# Mutations on a Nanobody Against the Ribonuclease P Protein Component

Our target is the ribonuclease P protein component from the Terrabacteria group.

Target sequence: MKKEYRVRKHREFDRIIHAGAKVKTPHYTIYVEKAEGQPHARIGLAVSKKNGNAVTRVRIKRQVRAMVSRHFDGKPRLNLIIVIRPSFSPSQKQGNEEELAKALAQIKDTAIE

Starting nanobody, numbered sequentially along the chain: QVQLQESGGGLVQPGGSLRLSCAASGTTLSTNTMGWYRQAPGKERELVASISSSGTTMYAESVEGRFTISRDNVKNTLYLQMNSLKPEDTAMYYCRDYTTKSWGQGTQVTVSS

Backbone model:
């Protein structure tokens, strides 16, 4: 996932979480905000400290970024914050990816309209 | 020919509840992504809630925790349970089938003392 597509500032995370529409799945909570003034999507990831130590959380972020890159083209003008819930297990790769892909498809279908 | 018919709107006091229904014909709701939108006078139509074919739900922040989207596959009907209604929930509510790109005609919800 290209650096320009990342939400990095703490203030942006807080704004999107408070204002955005919410999608809940068993292992993710995804906040979605329309962003009419930007050329492409911006995506931030948050991993709960309950998911493990810093090394584990970095590995989880890498797995999820790869899945986002495969299933979300970045063209919609949206801000997304993907919160990986404590129930997430990195060993469940296929299930994790299918769950995320379905949520992203729903977001693309509903938030762009 | 897809037809979506909303019902269940009306006049209700703040704090009250309503259940909206959207009966579908010419399409099968269980396989479609469906949603509820609303439009208040002088405002743009906005997403209220959506439900995917897999049952994943999405809610606008303004209604999260108060409204519940669901469907009955036997009756081929989409529902919106609206609790703790506020004056700002006053709007025309529309059923949307994202798969067939169909809209209902709407049902009026008025929250007033």
């Amino acid at each position: 996932m290209k650096k320009e597509y990342r939400v990095r500032k703490h203030r942006e995370f807080d704004r999107i979480i408070h204002a955005g529409a919410k999608v809940k799945t068993p292992h993710y909570t995804i906040y979605v905000e329309k962003a009419e003034g930007q050329p492409h999507a911006r995506i931030g990831l948050a991993v709960s400290k309950k998911n493990g130590n810093a090394v584990t959380r970095v590995r989880i972020k890498r797995q999820v970024r790869a899945m986002v890159s495969r299933h979300f083209d970045g063209k919609p003008r949206l801000n997304l914050i993907i919160v990986i819930r404590p129930s997430f297990s990195p060993s469940q790769k296929q299930g994790n990816e299918e769950e995320l892909a379905k949520a992203l498809a729903q977001i693309k279908d509903t938030a762009i309209e | 020919q897809v037809q979506l018919q909303e019902s269940g709107g009306g006049l209700v006091q703040p704090g009250g509840s309503l259940r909206l229904s959207c009966a579908a014909s010419g399409t099968t709701l269980s396989t479609n992504t469906m949603g509820w939108y609303r439009q208040a006078p002088g405002k743009e139509r906005e997403l209220v809630a959506s439900i995917s074919s897999s049952g994943t739900t999405m809610y606008a922040e303004s209604v999260e925790g108060r409204f519940t989207i669901s469907r009955d596959n036997v009756k081929n009907t989409l529902y919106l349970q609206m609790n703790s209604l506020k004056p700002e929930d006053t709007a025309m509510y529309y059923c949307r089938d994202y798969t067939t790109k169909s809209w209902g005609q709407g049902t009026q919800v008025t929250v007033s003392s």

Nobody has made or tested any binder you hear about here; the structures are computed, and so are the effects on binding.

## Step 1: T56->I

We begin in the second binding loop, CDR2. T56 of the binder sits over a helix near the target's C-terminal end, where it rests against Q106 and holds that residue with a backbone hydrogen bond. The mutation swaps threonine for isoleucine.

With I56 in place, the target is predicted to be engaged better than by the starting design, so I56 is carried forward. The backbone hydrogen bond stays, and the side chain now also reaches the target's T25 and K102. A likely reason is that the larger, nonpolar side chain covers more surface.

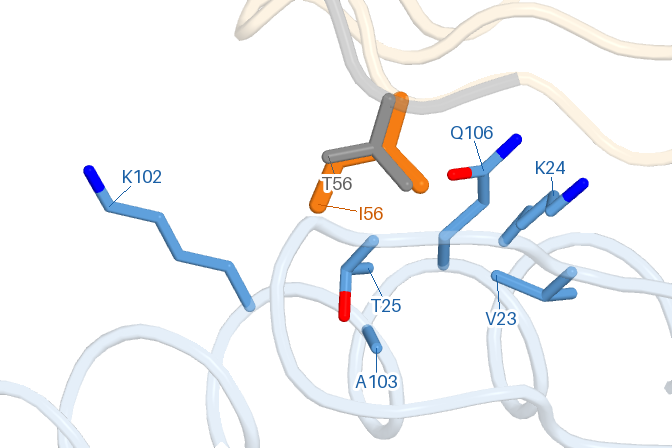
T56->I, with the old side chain in gray, the new one in orange and target residues including T25, K102 and Q106 in blue. Here and below, any dashes link polar atoms that lie close in one sampled model; the text goes by what most predictions agree on, which may be fewer bonds.

## Step 2: T33->P

Now to CDR1. T33 of the binder makes only slight contact with the target's D109 and T110. The mutation puts proline there.

After T33->P, the binder is predicted to show a large loss in affinity relative to the working design, which stays as it was. The model no longer settles on a reliable placement, so there are no new contacts to read. Proline restricts the backbone, and that may disturb the loop.

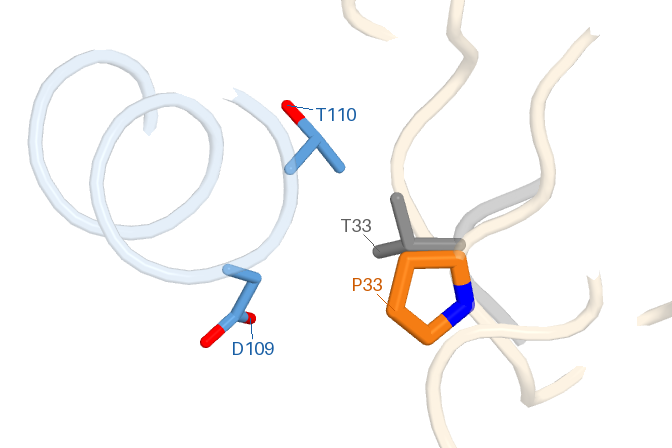
T33->P, drawn with the target's D109 and T110.

## Step 3: I56->A

Back to position 56. I56 lies against the target's T25, K102 and Q106, and its backbone hydrogen-bonds to Q106. Here it is cut down to alanine.

According to the structural model, I56->A strongly decreases binding to the target, and we keep I56. Again the model offers no trustworthy pose, so the contacts can't be compared. The plain inference is that alanine is too small to fill the space isoleucine occupied.

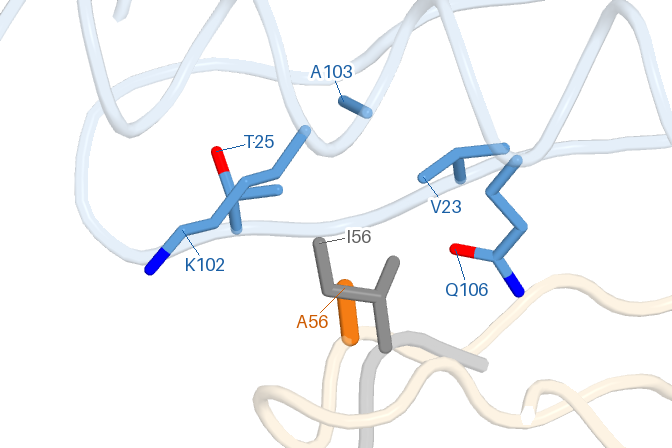
I56->A, drawn with target residues including T25, K102 and Q106.

## Step 4: S54->D and Y98->N

Two mutations arrive together. In CDR2, S54 just grazes the target's K102. In CDR3, Y98 lies against the target's D109 and T110. Serine becomes aspartate, and tyrosine becomes asparagine.

Carrying S54->D and Y98->N, the binder is probably a far stronger binder than the working design, and both mutations are carried forward. D54 now forms a salt bridge with K102, while N98 keeps its contact with D109 and gives up T110. Elsewhere on the binder, Y37 and R45 settle against the target's I112, and E44 pairs with its K34. I56 loses its packing against K102 and Q106. An acid facing a lysine is a sensible part of the explanation, but the pair was tried together, so neither mutation can claim the gain.

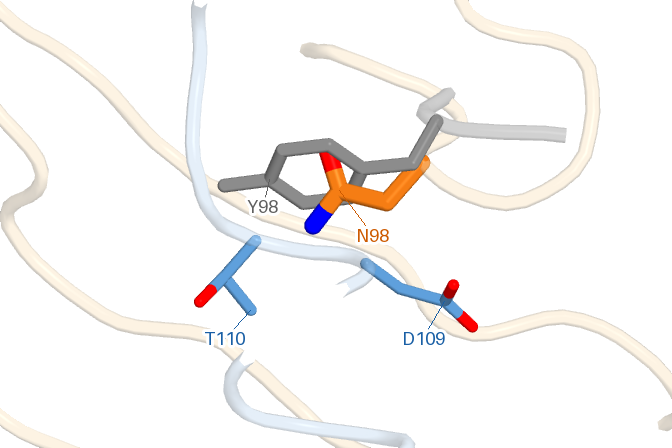
Y98->N, drawn with the target's D109 and T110.

## Step 5: T57->W and R96->Y

Another pair. T57, in CDR2, has light contact with the target's K22, V23, K24 and Q106. R96, in CDR3, has a side chain that hydrogen-bonds to the backbone of D109 and rests on I112. They become tryptophan and tyrosine.

With W57 and Y96 in place, the target is predicted to be engaged far worse than by the working design, so neither is kept. W57 touches the same residues as lightly as threonine did. Y96 loses both of arginine's contacts and only brushes A111, and D54 gives up its salt bridge with K102. Two bulky aromatics may simply fit poorly, though we can't say which one does the harm.

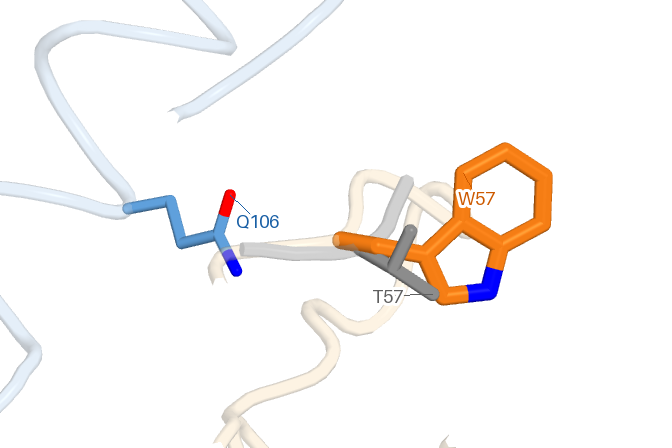
T57->W, drawn with the target's Q106.

## Step 6: M58->T

M58, also in CDR2, lies across a nonpolar patch of the target: A21, V23, V32 and I107, with T110 at its side. The mutation replaces it with threonine.

After M58->T, the binder is predicted to show a large loss in affinity relative to the working design, and M58 stays. T58 reaches only V23. The damage spreads, too: E61 loses its backbone pairing with G20, and R96 its hydrogen bond to D109. Threonine is probably too short and too polar to cover that patch.

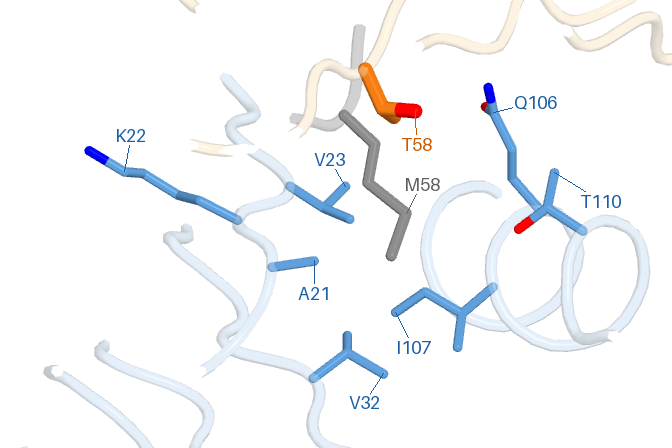
M58->T, drawn with target residues including A21, V23, V32 and I107.

## Step 7: I56->L

Position 56 once more. In the working design, the main contact of I56 is its backbone hydrogen bond to the target's Q106. Leucine is a close relative: same size, different branching.

According to the structural model, I56->L leaves binding to the target about unaffected, and isoleucine stays. L56 keeps the hydrogen bond and lies against V23, T25, A103 and Q106. Those extra contacts bring no predicted gain, perhaps because the two side chains are so alike in size and polarity.

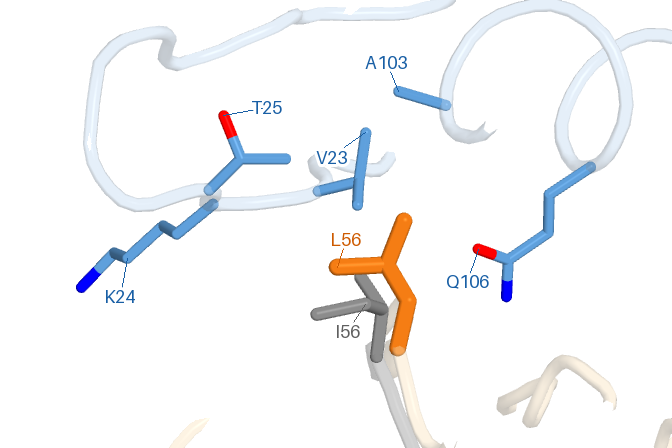
I56->L, drawn with target residues including V23, T25, A103 and Q106.

## Step 8: S52->I

S52 is a small CDR2 residue resting against the target's Q106. The mutation makes it isoleucine, which is larger and nonpolar.

Carrying S52->I, the binder is probably a weaker binder than the working design, so S52 remains. I52 still rests against Q106, and the binder's T33 even picks up contact with D109. The contacts don't explain the loss. Extra bulk in a tight spot is one possibility, no more than that.

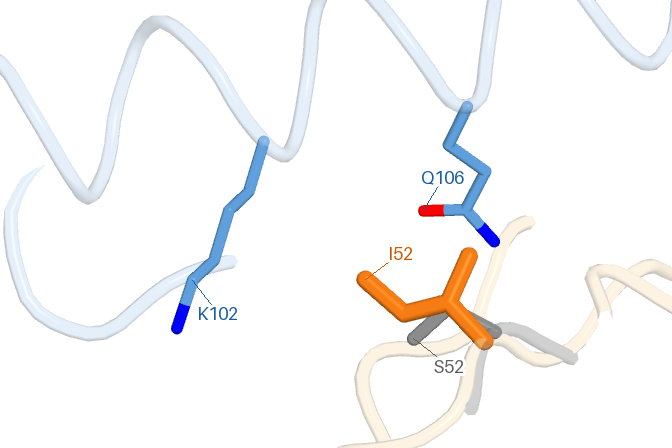
S52->I, drawn with the target's K102 and Q106.

## Step 9: T57->E

We return to T57, with its light contacts to the target's K22, V23, K24 and Q106. Glutamate puts a negative charge near two lysines.

With E57 in place, the target is predicted to be engaged about as well as by the working design, and T57 is kept. E57 still touches K22, V23 and K24 lightly but leaves Q106, and the binder's E64 no longer packs against K22. No salt bridge from E57 appears in the model, which may be why the added charge brings no benefit.

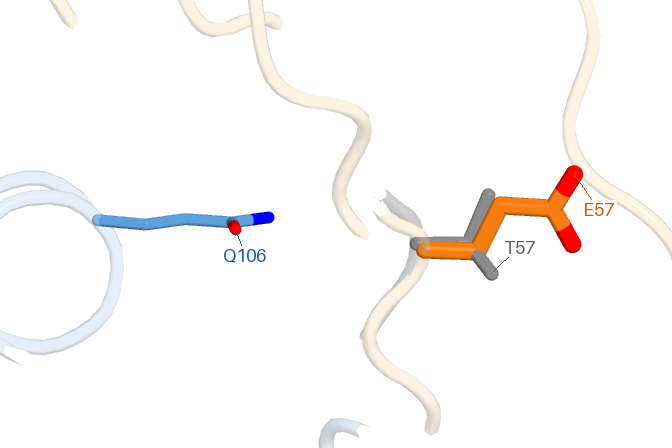
T57->E, drawn with the target's Q106.

## Step 10: I56->R

I56 still holds the target's Q106 through its backbone. What would a long, positively charged side chain do here?

After I56->R, the binder is predicted to show rough parity in affinity with the working design, and I56 stays. R56 keeps the backbone hydrogen bond, adds one from its side chain to Q106, and lies along V23, K102 and A103. Meanwhile, D54 loses its salt bridge with K102. Placing arginine beside a lysine may cost about what the new contacts earn.

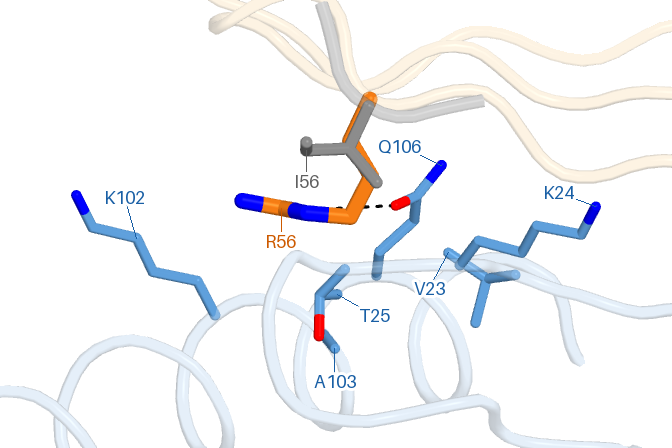
I56->R, drawn with target residues including V23, K102, A103 and Q106.

## Step 11: T33->N and I56->T

This step pairs two loops. T33 lightly touches the target's Q106, D109 and T110, and I56 has its backbone hydrogen bond to Q106. They become asparagine and threonine.

According to the structural model, T33->N with I56->T leaves binding to the target about unchanged, and neither is adopted. The side chain of N33 hydrogen-bonds to the backbone of Q106, and T56 keeps its own backbone bond. The D54 salt bridge with K102 is lost. Gain and loss may cancel, but the pair can't be separated.

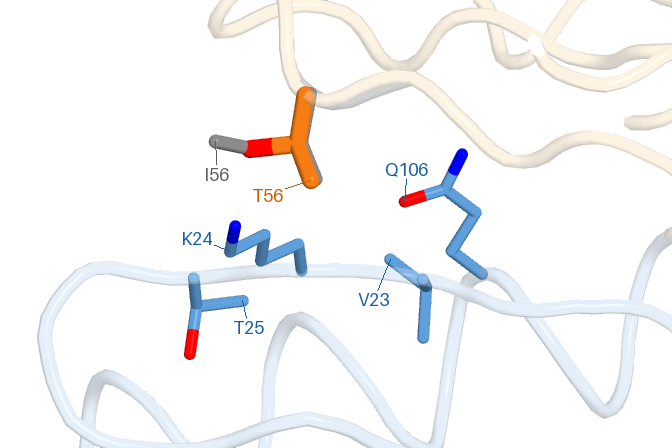
I56->T, drawn with target residues including T25 and Q106.

## Step 12: R96->L

R96 in CDR3 hydrogen-bonds through its side chain to the backbone of the target's D109 and rests on I112. Leucine removes the charge and the hydrogen bond.

Carrying R96->L, the binder is probably not noticeably different from the working design, so R96 stays. L96 only grazes I112. Nearby, though, the side chain of N98 now hydrogen-bonds to the backbone of D109, which may make up for what arginine gave.

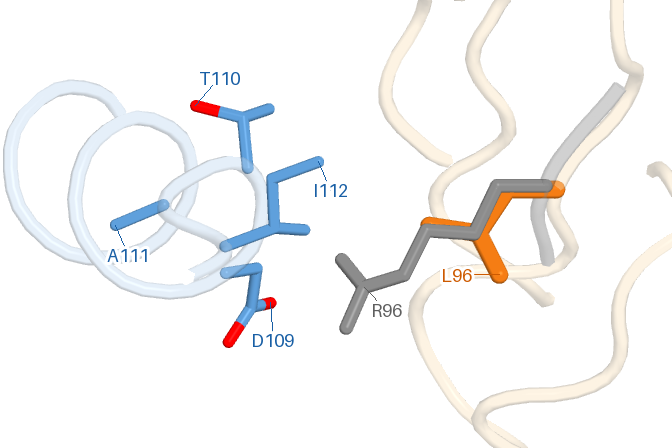
R96->L, drawn with target residues including D109 and I112.

## Step 13: T57->L

Here is T57 again, lightly touching the target's K22, V23, K24 and Q106. This time it becomes leucine.

With L57 in place, the target is predicted to be engaged better than by the working design, and L57 is carried forward. Its own contacts stay as slight as before. The changes are next door: T33 now rests on D109, and both D54 and I56 pack against K102. Leucine's nonpolar bulk may help settle the loop, but its direct contacts don't show why.

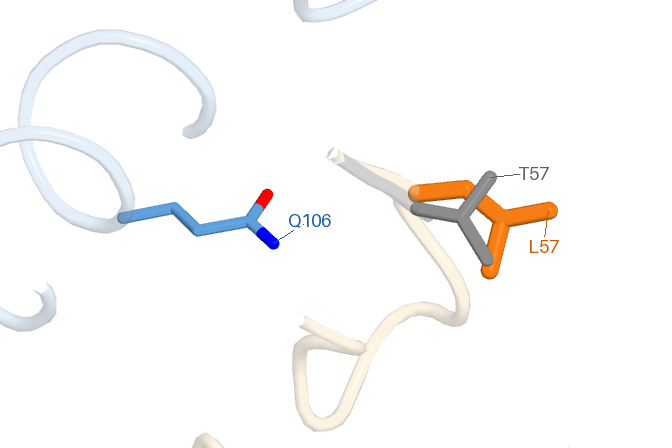
T57->L, drawn with the target's Q106.

## Step 14: R96->W

R96 still hydrogen-bonds to the backbone of the target's D109 and rests on I112. Now it becomes tryptophan, large and aromatic.

After R96->W, the binder is predicted to show a loss in affinity relative to the working design, and R96 stays. W96 keeps I112 but drops the bond to D109, even as N98 and S50 gain hydrogen bonds to D109 and Q106. Leucine lost that same bond without a predicted penalty, so tryptophan's bulk is the likelier problem.

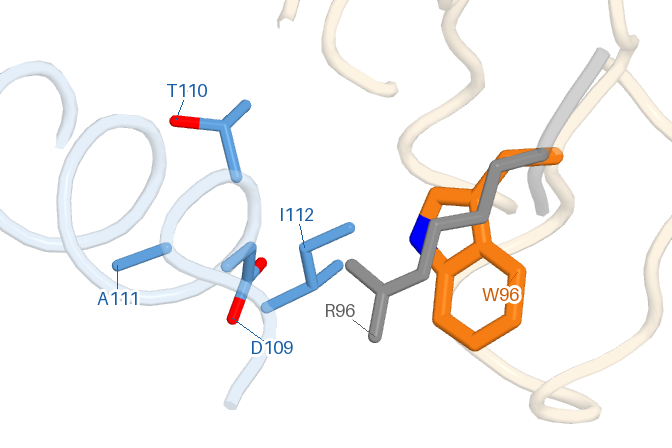
R96->W, drawn with target residues including D109 and I112.

## Step 15: I51->S

I51, at the start of CDR2, has only a faint contact with the target's Q106. Serine makes it small and polar.

According to the structural model, I51->S leaves binding to the target about unaffected, and I51 is retained. S51 touches Q106 just as faintly. S50 gains a backbone hydrogen bond to Q106 while D54 loses its salt bridge with K102, and the two may offset each other.

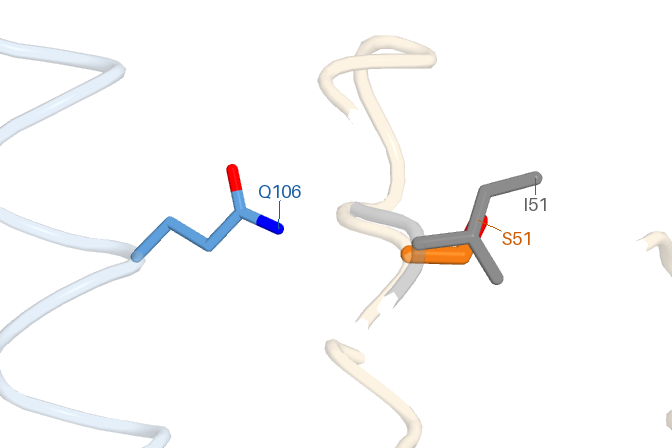
I51->S, drawn with the target's Q106.

## Step 16: I51->V

Same position, same faint contact with the target's Q106, but a gentler change: isoleucine to valine.

Carrying I51->V, the binder is probably much the same binder as the working design, which we leave alone. V51 meets Q106 as lightly as before. With so little contact and so small a change, there is little reason to expect a shift.

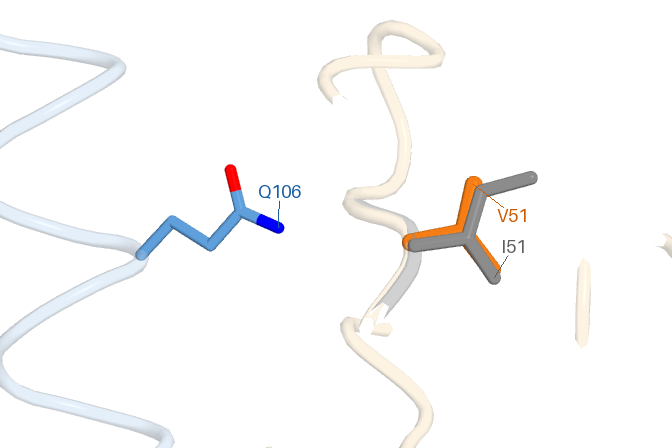
I51->V, drawn with the target's Q106.

## Step 17: Y59->F

Y59 of the binder pairs with the target's K22, backbone to backbone. Phenylalanine removes only the hydroxyl group.

With F59 in place, the target is predicted to be engaged about as well as by the working design, and Y59 stays. The backbone pairing is intact. Since the side chain isn't making that bond, losing a hydroxyl probably matters little.

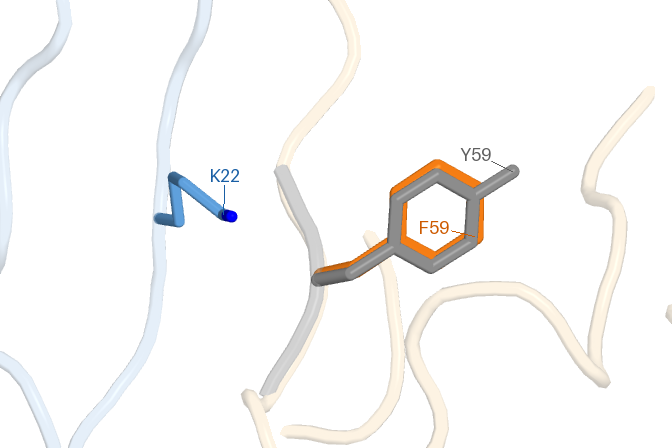
Y59->F, drawn with the target's K22.

## Step 18: N98->K

N98 in CDR3 lies against the target's D109. Lysine is longer and positively charged, and there are acids nearby.

After N98->K, the binder is predicted to show a large loss in affinity relative to the working design, so N98 stays. Yet K98 forms a salt bridge with E113, hydrogen-bonds to the backbone of D109 and touches T110. On the other side of the ledger, Y37 and R45 of the binder both leave I112. That lost nonpolar contact may contribute, but the contacts alone don't account for so large a drop.

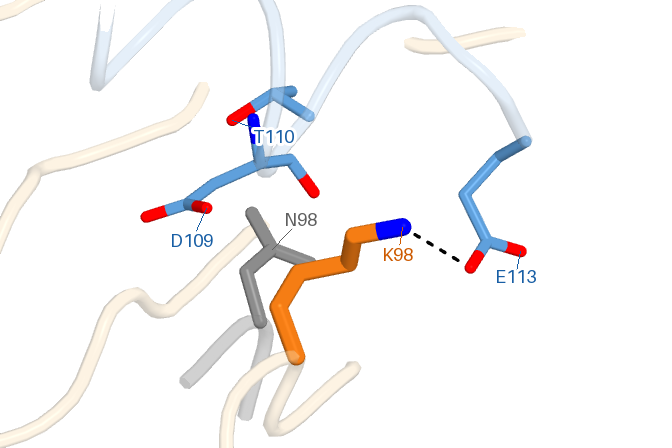
N98->K, drawn with the target's D109, T110 and E113.

## The design we end with

The best design is the one from step 13. It carries T56->I, S54->D, Y98->N and T57->L, and it is predicted to bind far better than the start.

Final nanobody: QVQLQESGGGLVQPGGSLRLSCAASGTTLSTNTMGWYRQAPGKERELVASISSDGILMYAESVEGRFTISRDNVKNTLYLQMNSLKPEDTAMYYCRDNTTKSWGQGTQVTVSS

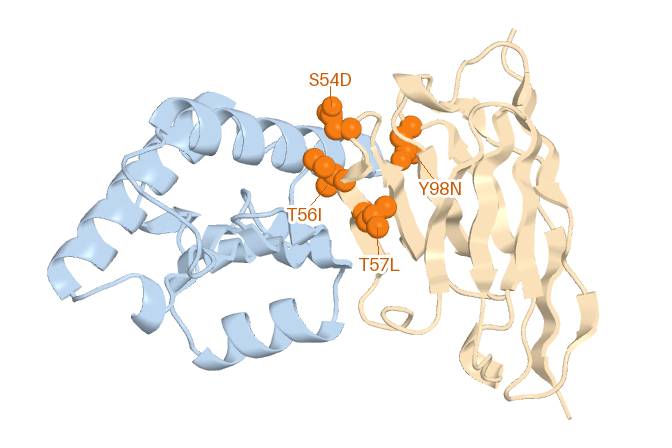
The whole final complex, with the target in pale blue, the binder in pale orange and the side chains that differ from the start as orange spheres.

## What this target wants from a binder

The predictions favor a CDR2 that does most of the work. At 58, they favor a long nonpolar side chain over the patch formed by the target's A21, V23, V32 and I107; threonine falls well short. At 56, they favor some reach: isoleucine, leucine and arginine come out about level, while alanine fares far worse. Isoleucine beats threonine in the first design, though threonine paired with N33 later holds even.

The target's surface is rich in lysines, and acids on the binder meet them: D54 with K102, E44 with K34, and E61 and E64 with K22. Only D54 was tested, and only alongside N98, so its share of that large gain is unknown. Charge near a lysine isn't enough by itself, as E57 shows. Leucine is the favored choice at 57.

At 98, asparagine is favored over lysine, with its advantage over tyrosine tied to D54. At 96, arginine or leucine will do, but tryptophan is disfavored, and tyrosine did badly in company with W57. Keep 52 small, and keep proline out of 33. Positions 51 and 59 tolerate the changes tried, and at 59 it is the backbone that pairs with the target.

The broad lesson is to cover the nonpolar patch, answer lysines with well-placed acids, and be wary of bulk. New contacts alone don't guarantee a better prediction.